Side-chain substitutions in a minibinder against a clostridial NAD(FAD)-dependent dehydrogenase

The starting design is a 70-residue minibinder that lays its first and third helices, and a loop, against an NAD(FAD)-dependent dehydrogenase from Clostridia. All structures and binding effects described here are computed, and none is an experimental finding.

The target, possibly one domain of the enzyme: MGEARHLTCIVCPKGCSIEALIENGQIKEIKGNKCKRGAEYARMECMDPRRILTTTVRVYGGEAPLTSVKTDKPLPKGKIMDCMKYLNQVRLTAPVAVGDIVVENILDTGVNIIVTKKVDTAC

The starting design: SSGEEERMVEIYVDFGLDRALEKRPDIDPERVKKRLRKGIRKLYKREGVFNYNVFMKFMRFVDKYIDNYS

Here is the predicted structure of the unmutated complex.
Amino acid sequence: MGEARHLTCIVCPKGCSIEALIENGQIKEIKGNKCKRGAEYARMECMDPRRILTTTVRVYGGEAPLTSVKTDKPLPKGKIMDCMKYLNQVRLTAPVAVGDIVVENILDTGVNIIVTKKVDTAC
Amino acid sequence: SSGEEERMVEIYVDFGLDRALEKRPDIDPERVKKRLRKGIRKLYKREGVFNYNVFMKFMRFVDKYIDNYS
């Protein structure tokens, strides 16, 4: 018994509608892609979904109490909740600059957490 | 930014839909996603952030919504 997953390809502006047939935890067929890159995209999305995570981290001594942070590349979906929980406990001290690495290799994912909002020291 | 907001909205909805399907496999996914998007946008407007605490509040909303799903 198989299940069908429906995806919109984001590899190029064409936005192909792709259907992936999954049986026994494995992809048996991919349809609707117009190129091999679209087929690989669908495979990865079905088998190893990844997302950019954006959240906030506490900043002490700054003009604002929080800064914004994000992953520097897509994070495994199954790790997102644990990463948010981890980052909830992280504390920074102003100043923080855009691009500063907050956490390197978060939870052994190979993904870094970087600052996306400048927060200067409070006067 | 609005782009970052929409990315996070879709992530929350994705987790919420997974939770909803786990509790009730017979739901209509598109109907549920529509309701979940509305819920998280409202919560974000109130809270101003996407953090672990807001995520947990959203998941409680999902549980309540699915408990009353008809």
């Amino acid at each position: 018994m198989g299940e069908a997953r429906h995806l919109t390809c984001i590899v190029c502006p064409k936005g192909c509608s792709i259907e992936a047939l999954i049986e026994n935890g494995q992809i048996k067929e991919i349809k609707g892609n117009k190129c091999k890159r679209g087929a690989e995209y669908a495979r990865m999305e079905c088998m190893d979904p990844r997302r950019i995570l954006t959240t906030t981290v506490r900043v002490y001594g700054g003009e604002a109490p929080l800064t914004s942070v994000k992953t520097d590349k897509p994070l495994p979906k199954g790790k997102i909740m644990d990463c948010m929980k981890y980052l909830n406990q992280v504390r920074l001290t102003a100043p923080v600059a855009v691009g500063d690495i907050v956490v390197e290799n978060i939870l052994d994912t190979g993904v870094n957490i970087i600052v996306t909002k400048k927060v200067d020291t409070a006067c | 930014s609005s782009g970052e907001e929409e990315r996070m909205v879709e992530i929350y909805v994705d987790f919420g839909l997974d939770r909803a399907l786990e509790k009730r496999p017979d739901i209509d996914p598109e109907r549920v996603k529509k309701r979940l998007r509305k819920g998280i946008r409202k919560l974000y407007k109130r809270e101003g952030v996407f953090n672990y605490n807001v995520f947990m509040k959203f998941m409680r909303f999902v549980d309540k919504y699915i408990d009353n799903y008809s």

On the binder's first helix, R7, M8 and I11 follow the target from R51 to T54, F15 rests on target K77 and I80, and D14 and D18 form salt bridges. The binder's loop meets a target strand at T55 and T56. From the third helix, Y52 and F55 cover a target helix bearing M81, M84, K85 and N88. Each round makes substitutions in the incumbent, the best binder design so far.

The first round makes F15→D, replacing the ring that lies on target K77 and I80. Under this substitution, predicted binding is far worse. No reliable pose emerges. Despite the nearby lysine, a short charged side chain probably cannot stand in for a nonpolar contact.

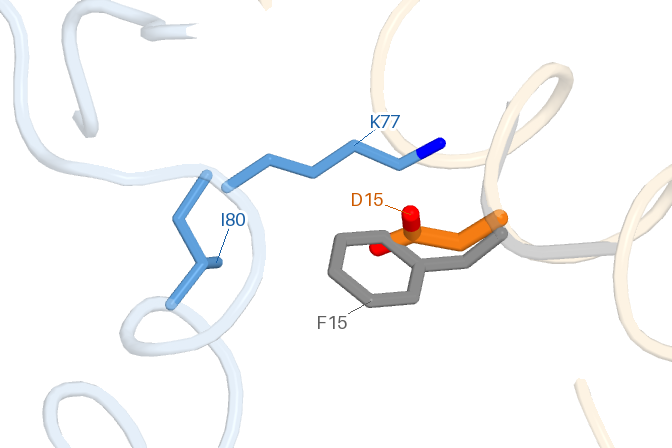
F15→D laid onto the earlier pose near target K77 and I80, with the old side chain gray, the new one orange and target residues blue. Here and below, any dashes link polar atoms that lie close in one sampled model; the description keeps to bonds found in a majority of the models.

In the second round, Y52→Q replaces the tyrosine spanning target M84, K85 and N88. The computed effect on binding is strongly unfavorable. The binder cannot be placed with confidence, and the likely loss is the broad surface the ring offers to the target helix.

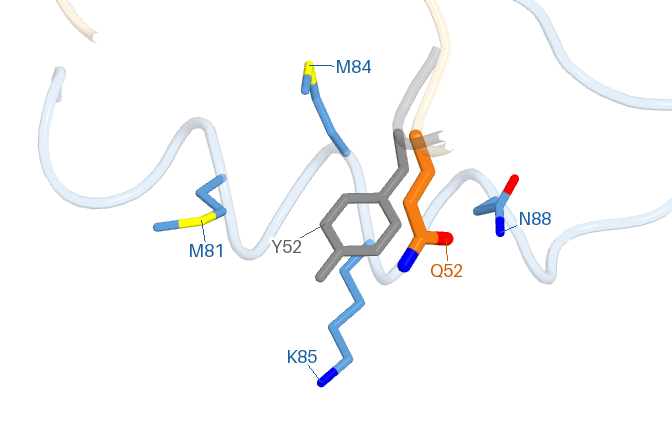
Y52→Q laid onto the earlier pose, with target M81, M84, K85 and N88.

The third round pairs Y12→F with D14→N. Y12 only grazes target M84, while D14 forms salt bridges with target R51 and K77. The pair is expected to leave the binder binding far less tightly. Its pose is uncertain. Losing the charge at position 14 is a plausible cause, although the substitutions are not tested apart.

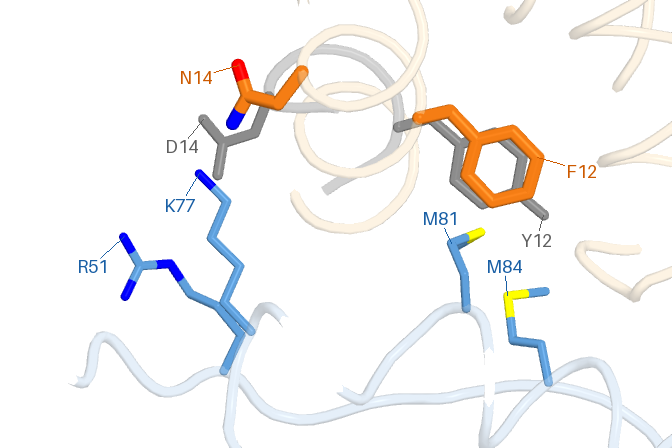
D14→N and Y12→F, with target R51, K77, M81 and M84.

Next come V49→T, at a contact with target T56, and F55→H, at a contact with target M81 and M84. The modelled effect on affinity is severely detrimental. Again there is no dependable pose. Both substitutions bring polar atoms into packing positions, and either could be responsible.

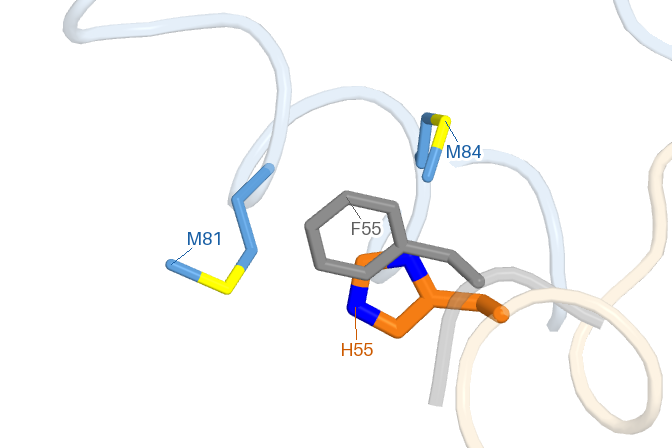
F55→H laid onto the earlier pose, with target M81 and M84.

The fifth round, F15→S, returns to the ring on target K77 and I80. In this variant, the binder's predicted hold is much weaker. Its placement is unresolved, but serine, like aspartate, seems too small and polar to cover isoleucine and the hydrocarbon stem of lysine.

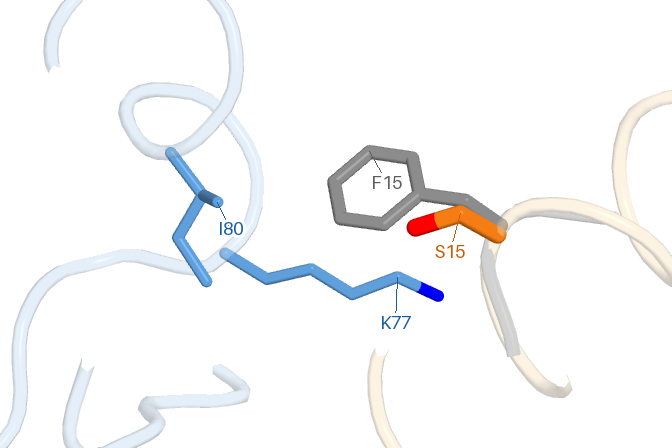
F15→S laid onto the earlier pose, with target K77 and I80.

The sixth round combines F15→L, at the same site, with M8→N, where methionine lies against target L53 and T54. The variant is modelled as an improved binder and becomes the incumbent, carrying both substitutions forward. L15 keeps the contacts with target K77 and I80, N8 hydrogen-bonds to the backbone of target T54, and binder E4 now rests on that threonine. Position 15 apparently needs nonpolar bulk but can do without a ring. The gain cannot be assigned to either substitution alone.

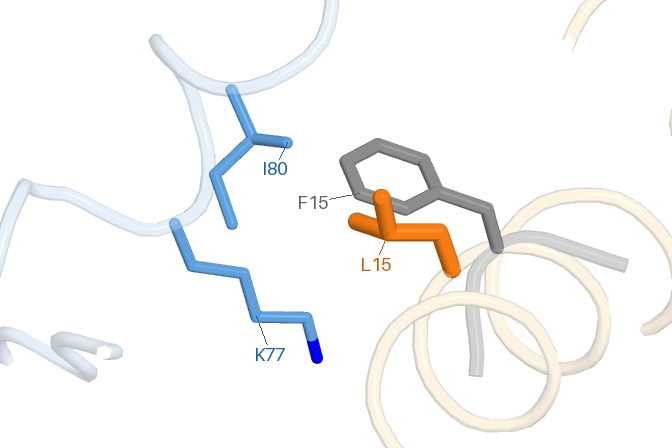
F15→L beside target K77 and I80.

The seventh round makes F50→Y and N53→L. F50 hydrogen-bonds through its backbone to target T55, and N53 brushes target N88. Under these substitutions, predicted binding is about the same, so the incumbent stays. Y50 keeps the hydrogen bond, which does not involve the side chain, and L53 finds no lasting contact. Little seems to change at the interface.

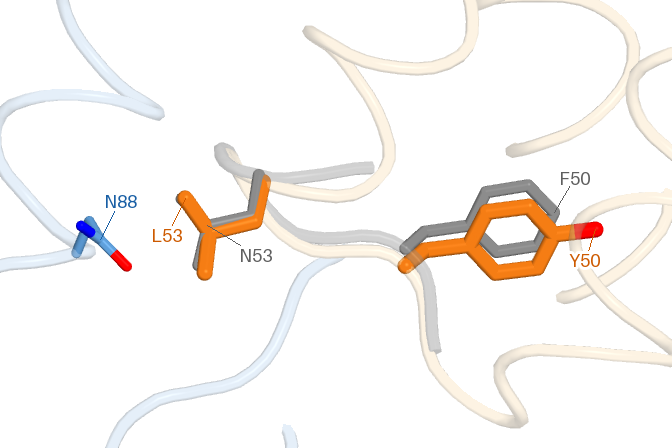
F50→Y and N53→L, with target N88.

In the eighth round, F50→H at that loop position accompanies E4→Y, which replaces the glutamate resting on target T54. The computed effect on binding is unfavorable. Y4 still meets T54, H50 keeps the backbone bond and also leans on target T55, and binder N8 gains a hydrogen bond to T54. These contacts do not explain the decline.

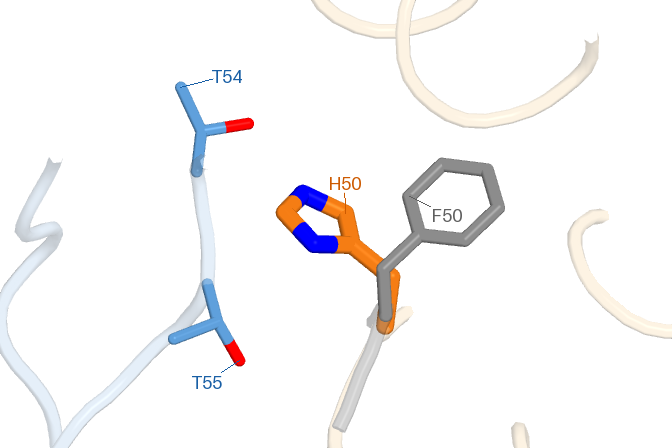
F50→H beside target T54 and T55.

The ninth round, I27→V, alters a loop residue with no persistent target contact. It is expected to leave the binder binding about as tightly, and is not retained. V27 likewise stays clear of the target, which probably explains the tolerance. The added bond from binder N8 to target T54 appears here too, without evident benefit.

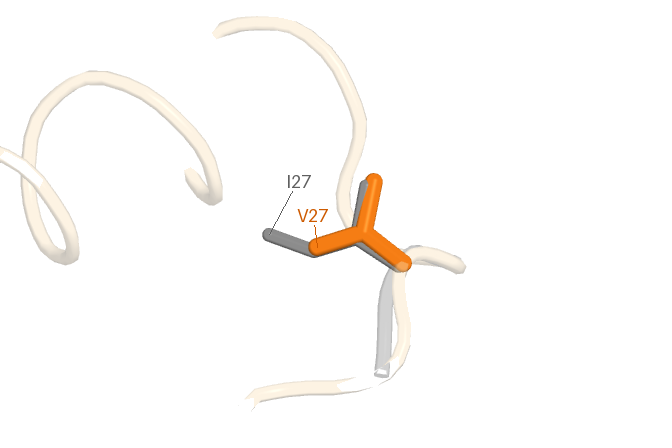
I27→V, with no target residue near enough to draw.

The tenth round makes E4→Q and I11→M, at contacts with target T54 and R51 respectively. The predicted effect on affinity is detrimental. Q4 only skims target T54, S68 and T116, and M11 lies on target L53. Binder N8 again gains its bond to T54, but binder R7 leaves target I52. Looser packing along the first helix may be the cost, from either substitution.

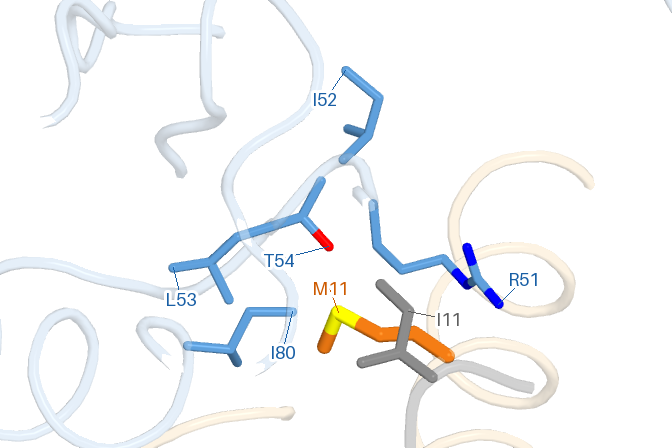
I11→M among target R51, I52, L53, T54 and I80.

The eleventh round makes R7→T and I11→A, replacing side chains that meet target I52 and R51 respectively. In this variant, the modelled hold is far weaker. T7 has no stable contact, A11 scarcely reaches I52, and the pose shifts. Binder E4 leaves target T54 and binder D14 loses both salt bridges. New contacts, from binder Y12 to the backbone of T54 and from binder L15 and D18 to R51, do not compensate. Together, the two larger side chains probably keep the helix in register.

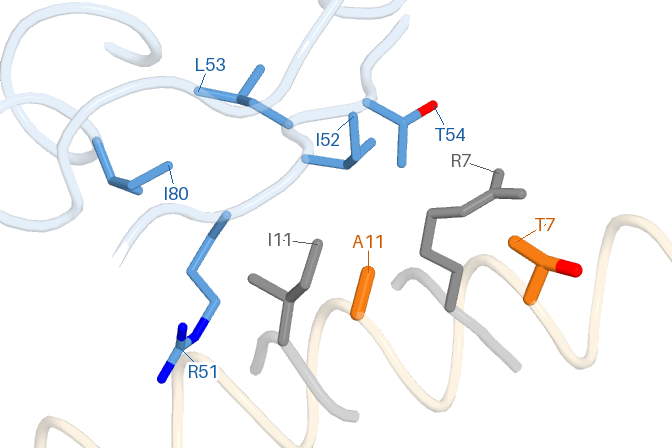
I11→A and R7→T, with target R51, I52, L53, T54 and I80.

In the twelfth round, F55→M replaces the ring lying on target M81 and M84. The variant is predicted to be an improved binder and becomes the incumbent. M55 touches the same two methionines. Its flexible, nonpolar chain plausibly fits them better than a rigid ring does.

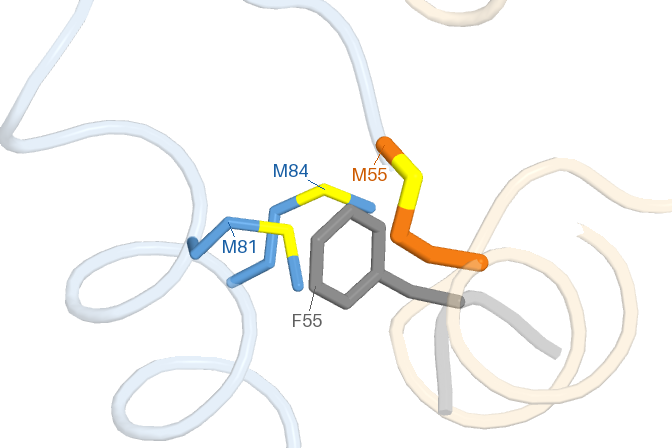
F55→M beside target M81 and M84.

The thirteenth round joins E4→Y, at the contact with target T54, to D18→E, at a salt bridge with target K77. Under this pair, computed binding is far worse. E18 keeps the bridge, while Y4 makes only glancing contact with T54. Both variants with Y4 fare poorly, which casts suspicion on it, but neither isolates it, and the contacts hardly explain so large a loss.

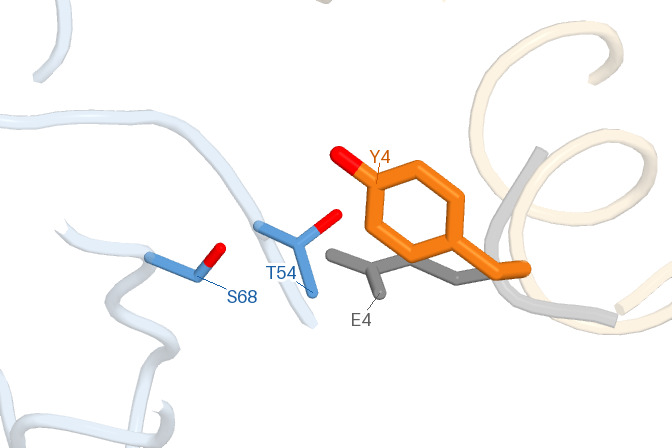
E4→Y near target T54 and S68.

The fourteenth round makes D14→A and D18→Q. Both aspartates pair with target K77, and D14 also pairs with target R51. The predicted effect on binding is strongly unfavorable. A14 and Q18 merely brush K77. Binder I11 moves from target L53, where it sits in the incumbent, to target I80, which binder L15 releases, and binder M59 reaches target M81. The likeliest cause is that the target's two positive charges lose their partners.

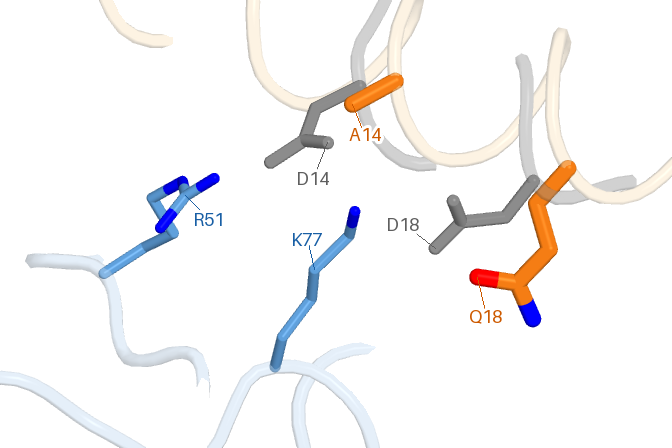
D14→A and D18→Q, with target R51 and K77.

The fifteenth round, Y52→T, revisits the tyrosine on target M84, K85 and N88. It is expected to leave the binder binding much less tightly. Yet T52 touches the same residues and hydrogen-bonds to the backbone of M84. Binder M56 and M59 gain contacts with target K85 and M81 respectively, while binder I11 loses target L53. Taken with the glutamine result, this suggests that the ring's breadth matters, and that a smaller polar group cannot match it simply by reaching the same neighbors.

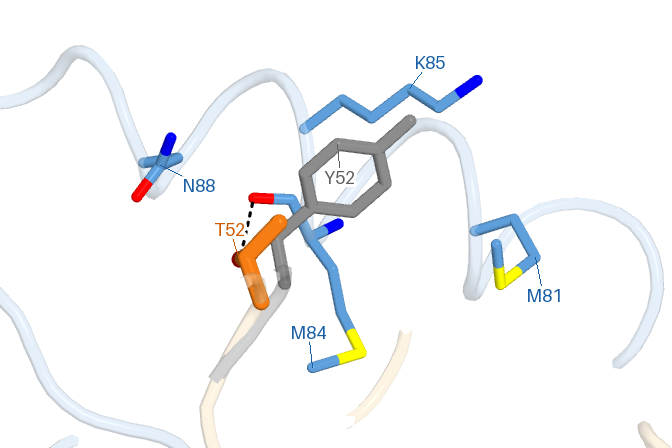
Y52→T beside target M81, M84, K85 and N88.

In the sixteenth round, N51→S changes a loop residue in light contact with target T55, T56 and M84. Essentially no effect on affinity is predicted, and the incumbent stands. S51 touches the same residues just as lightly, so this side chain probably contributes little.

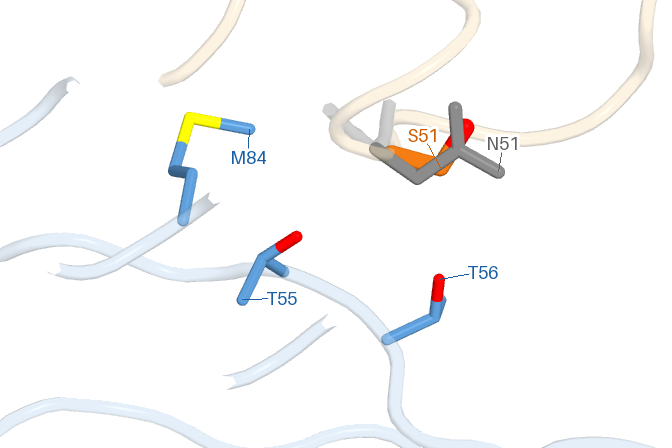
N51→S near target T55, T56 and M84.

The seventeenth round makes I11→L and D14→E. I11 lies on target L53, and D14 bridges target R51 and K77. In this variant, the predicted hold is stronger, and it becomes the incumbent. L11 settles against target R51 and I80, while binder L15 gives up I80. E14 keeps both salt bridges and also lies along K77, though it comes near the like charge of target E45. Better packing may outweigh that repulsion, but the share of each substitution is unknown.

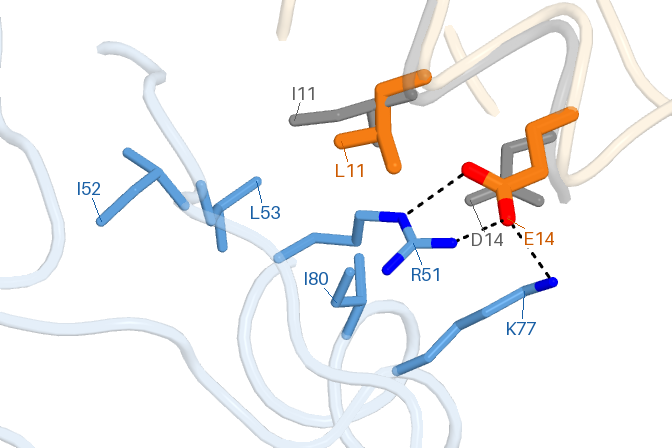
D14→E and I11→L, with target R51, I52, L53, K77 and I80.

This incumbent is the best design overall and is predicted to bind far better than the start, with a confidently modelled interface. It carries M8→N, I11→L, D14→E, F15→L and F55→M.

Its sequence: SSGEEERNVELYVELGLDRALEKRPDIDPERVKKRLRKGIRKLYKREGVFNYNVMMKFMRFVDKYIDNYS

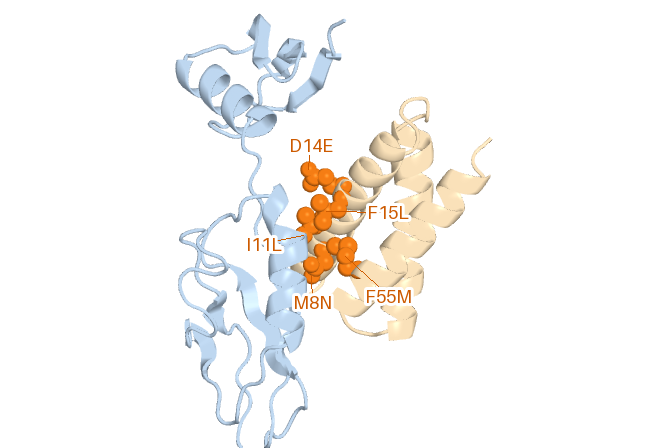
The whole final complex, with the target pale blue, the binder pale orange and side chains that differ from the start as orange spheres.

Against this target, the predictions favor a first helix that sets acids beside nonpolar side chains. Glutamate at binder position 14 and aspartate at 18 answer target R51 and K77, while leucines at 11 and 15 pack against those residues and target I80. Binder E4 and R7 extend the contact to target T54 and I52, and the backbone at binder position 50 bonds to target T55. Binder N8 is retained, though its hydrogen bond is not among the final contacts. Over the target helix from M81 to N88, the predictions favor tyrosine at binder position 52 and flexible methionine at 55, with M56 alongside.

They disfavor small polar residues at binder position 15 and loss of the ring at 52. On the less direct evidence of paired substitutions, they also disfavor neutralizing the acids at 14 and 18, shortening 7 and 11 together, replacing E4, and making 49 and 55 polar. The substitutions I27→V, N51→S and F50→Y with N53→L are predicted to matter little.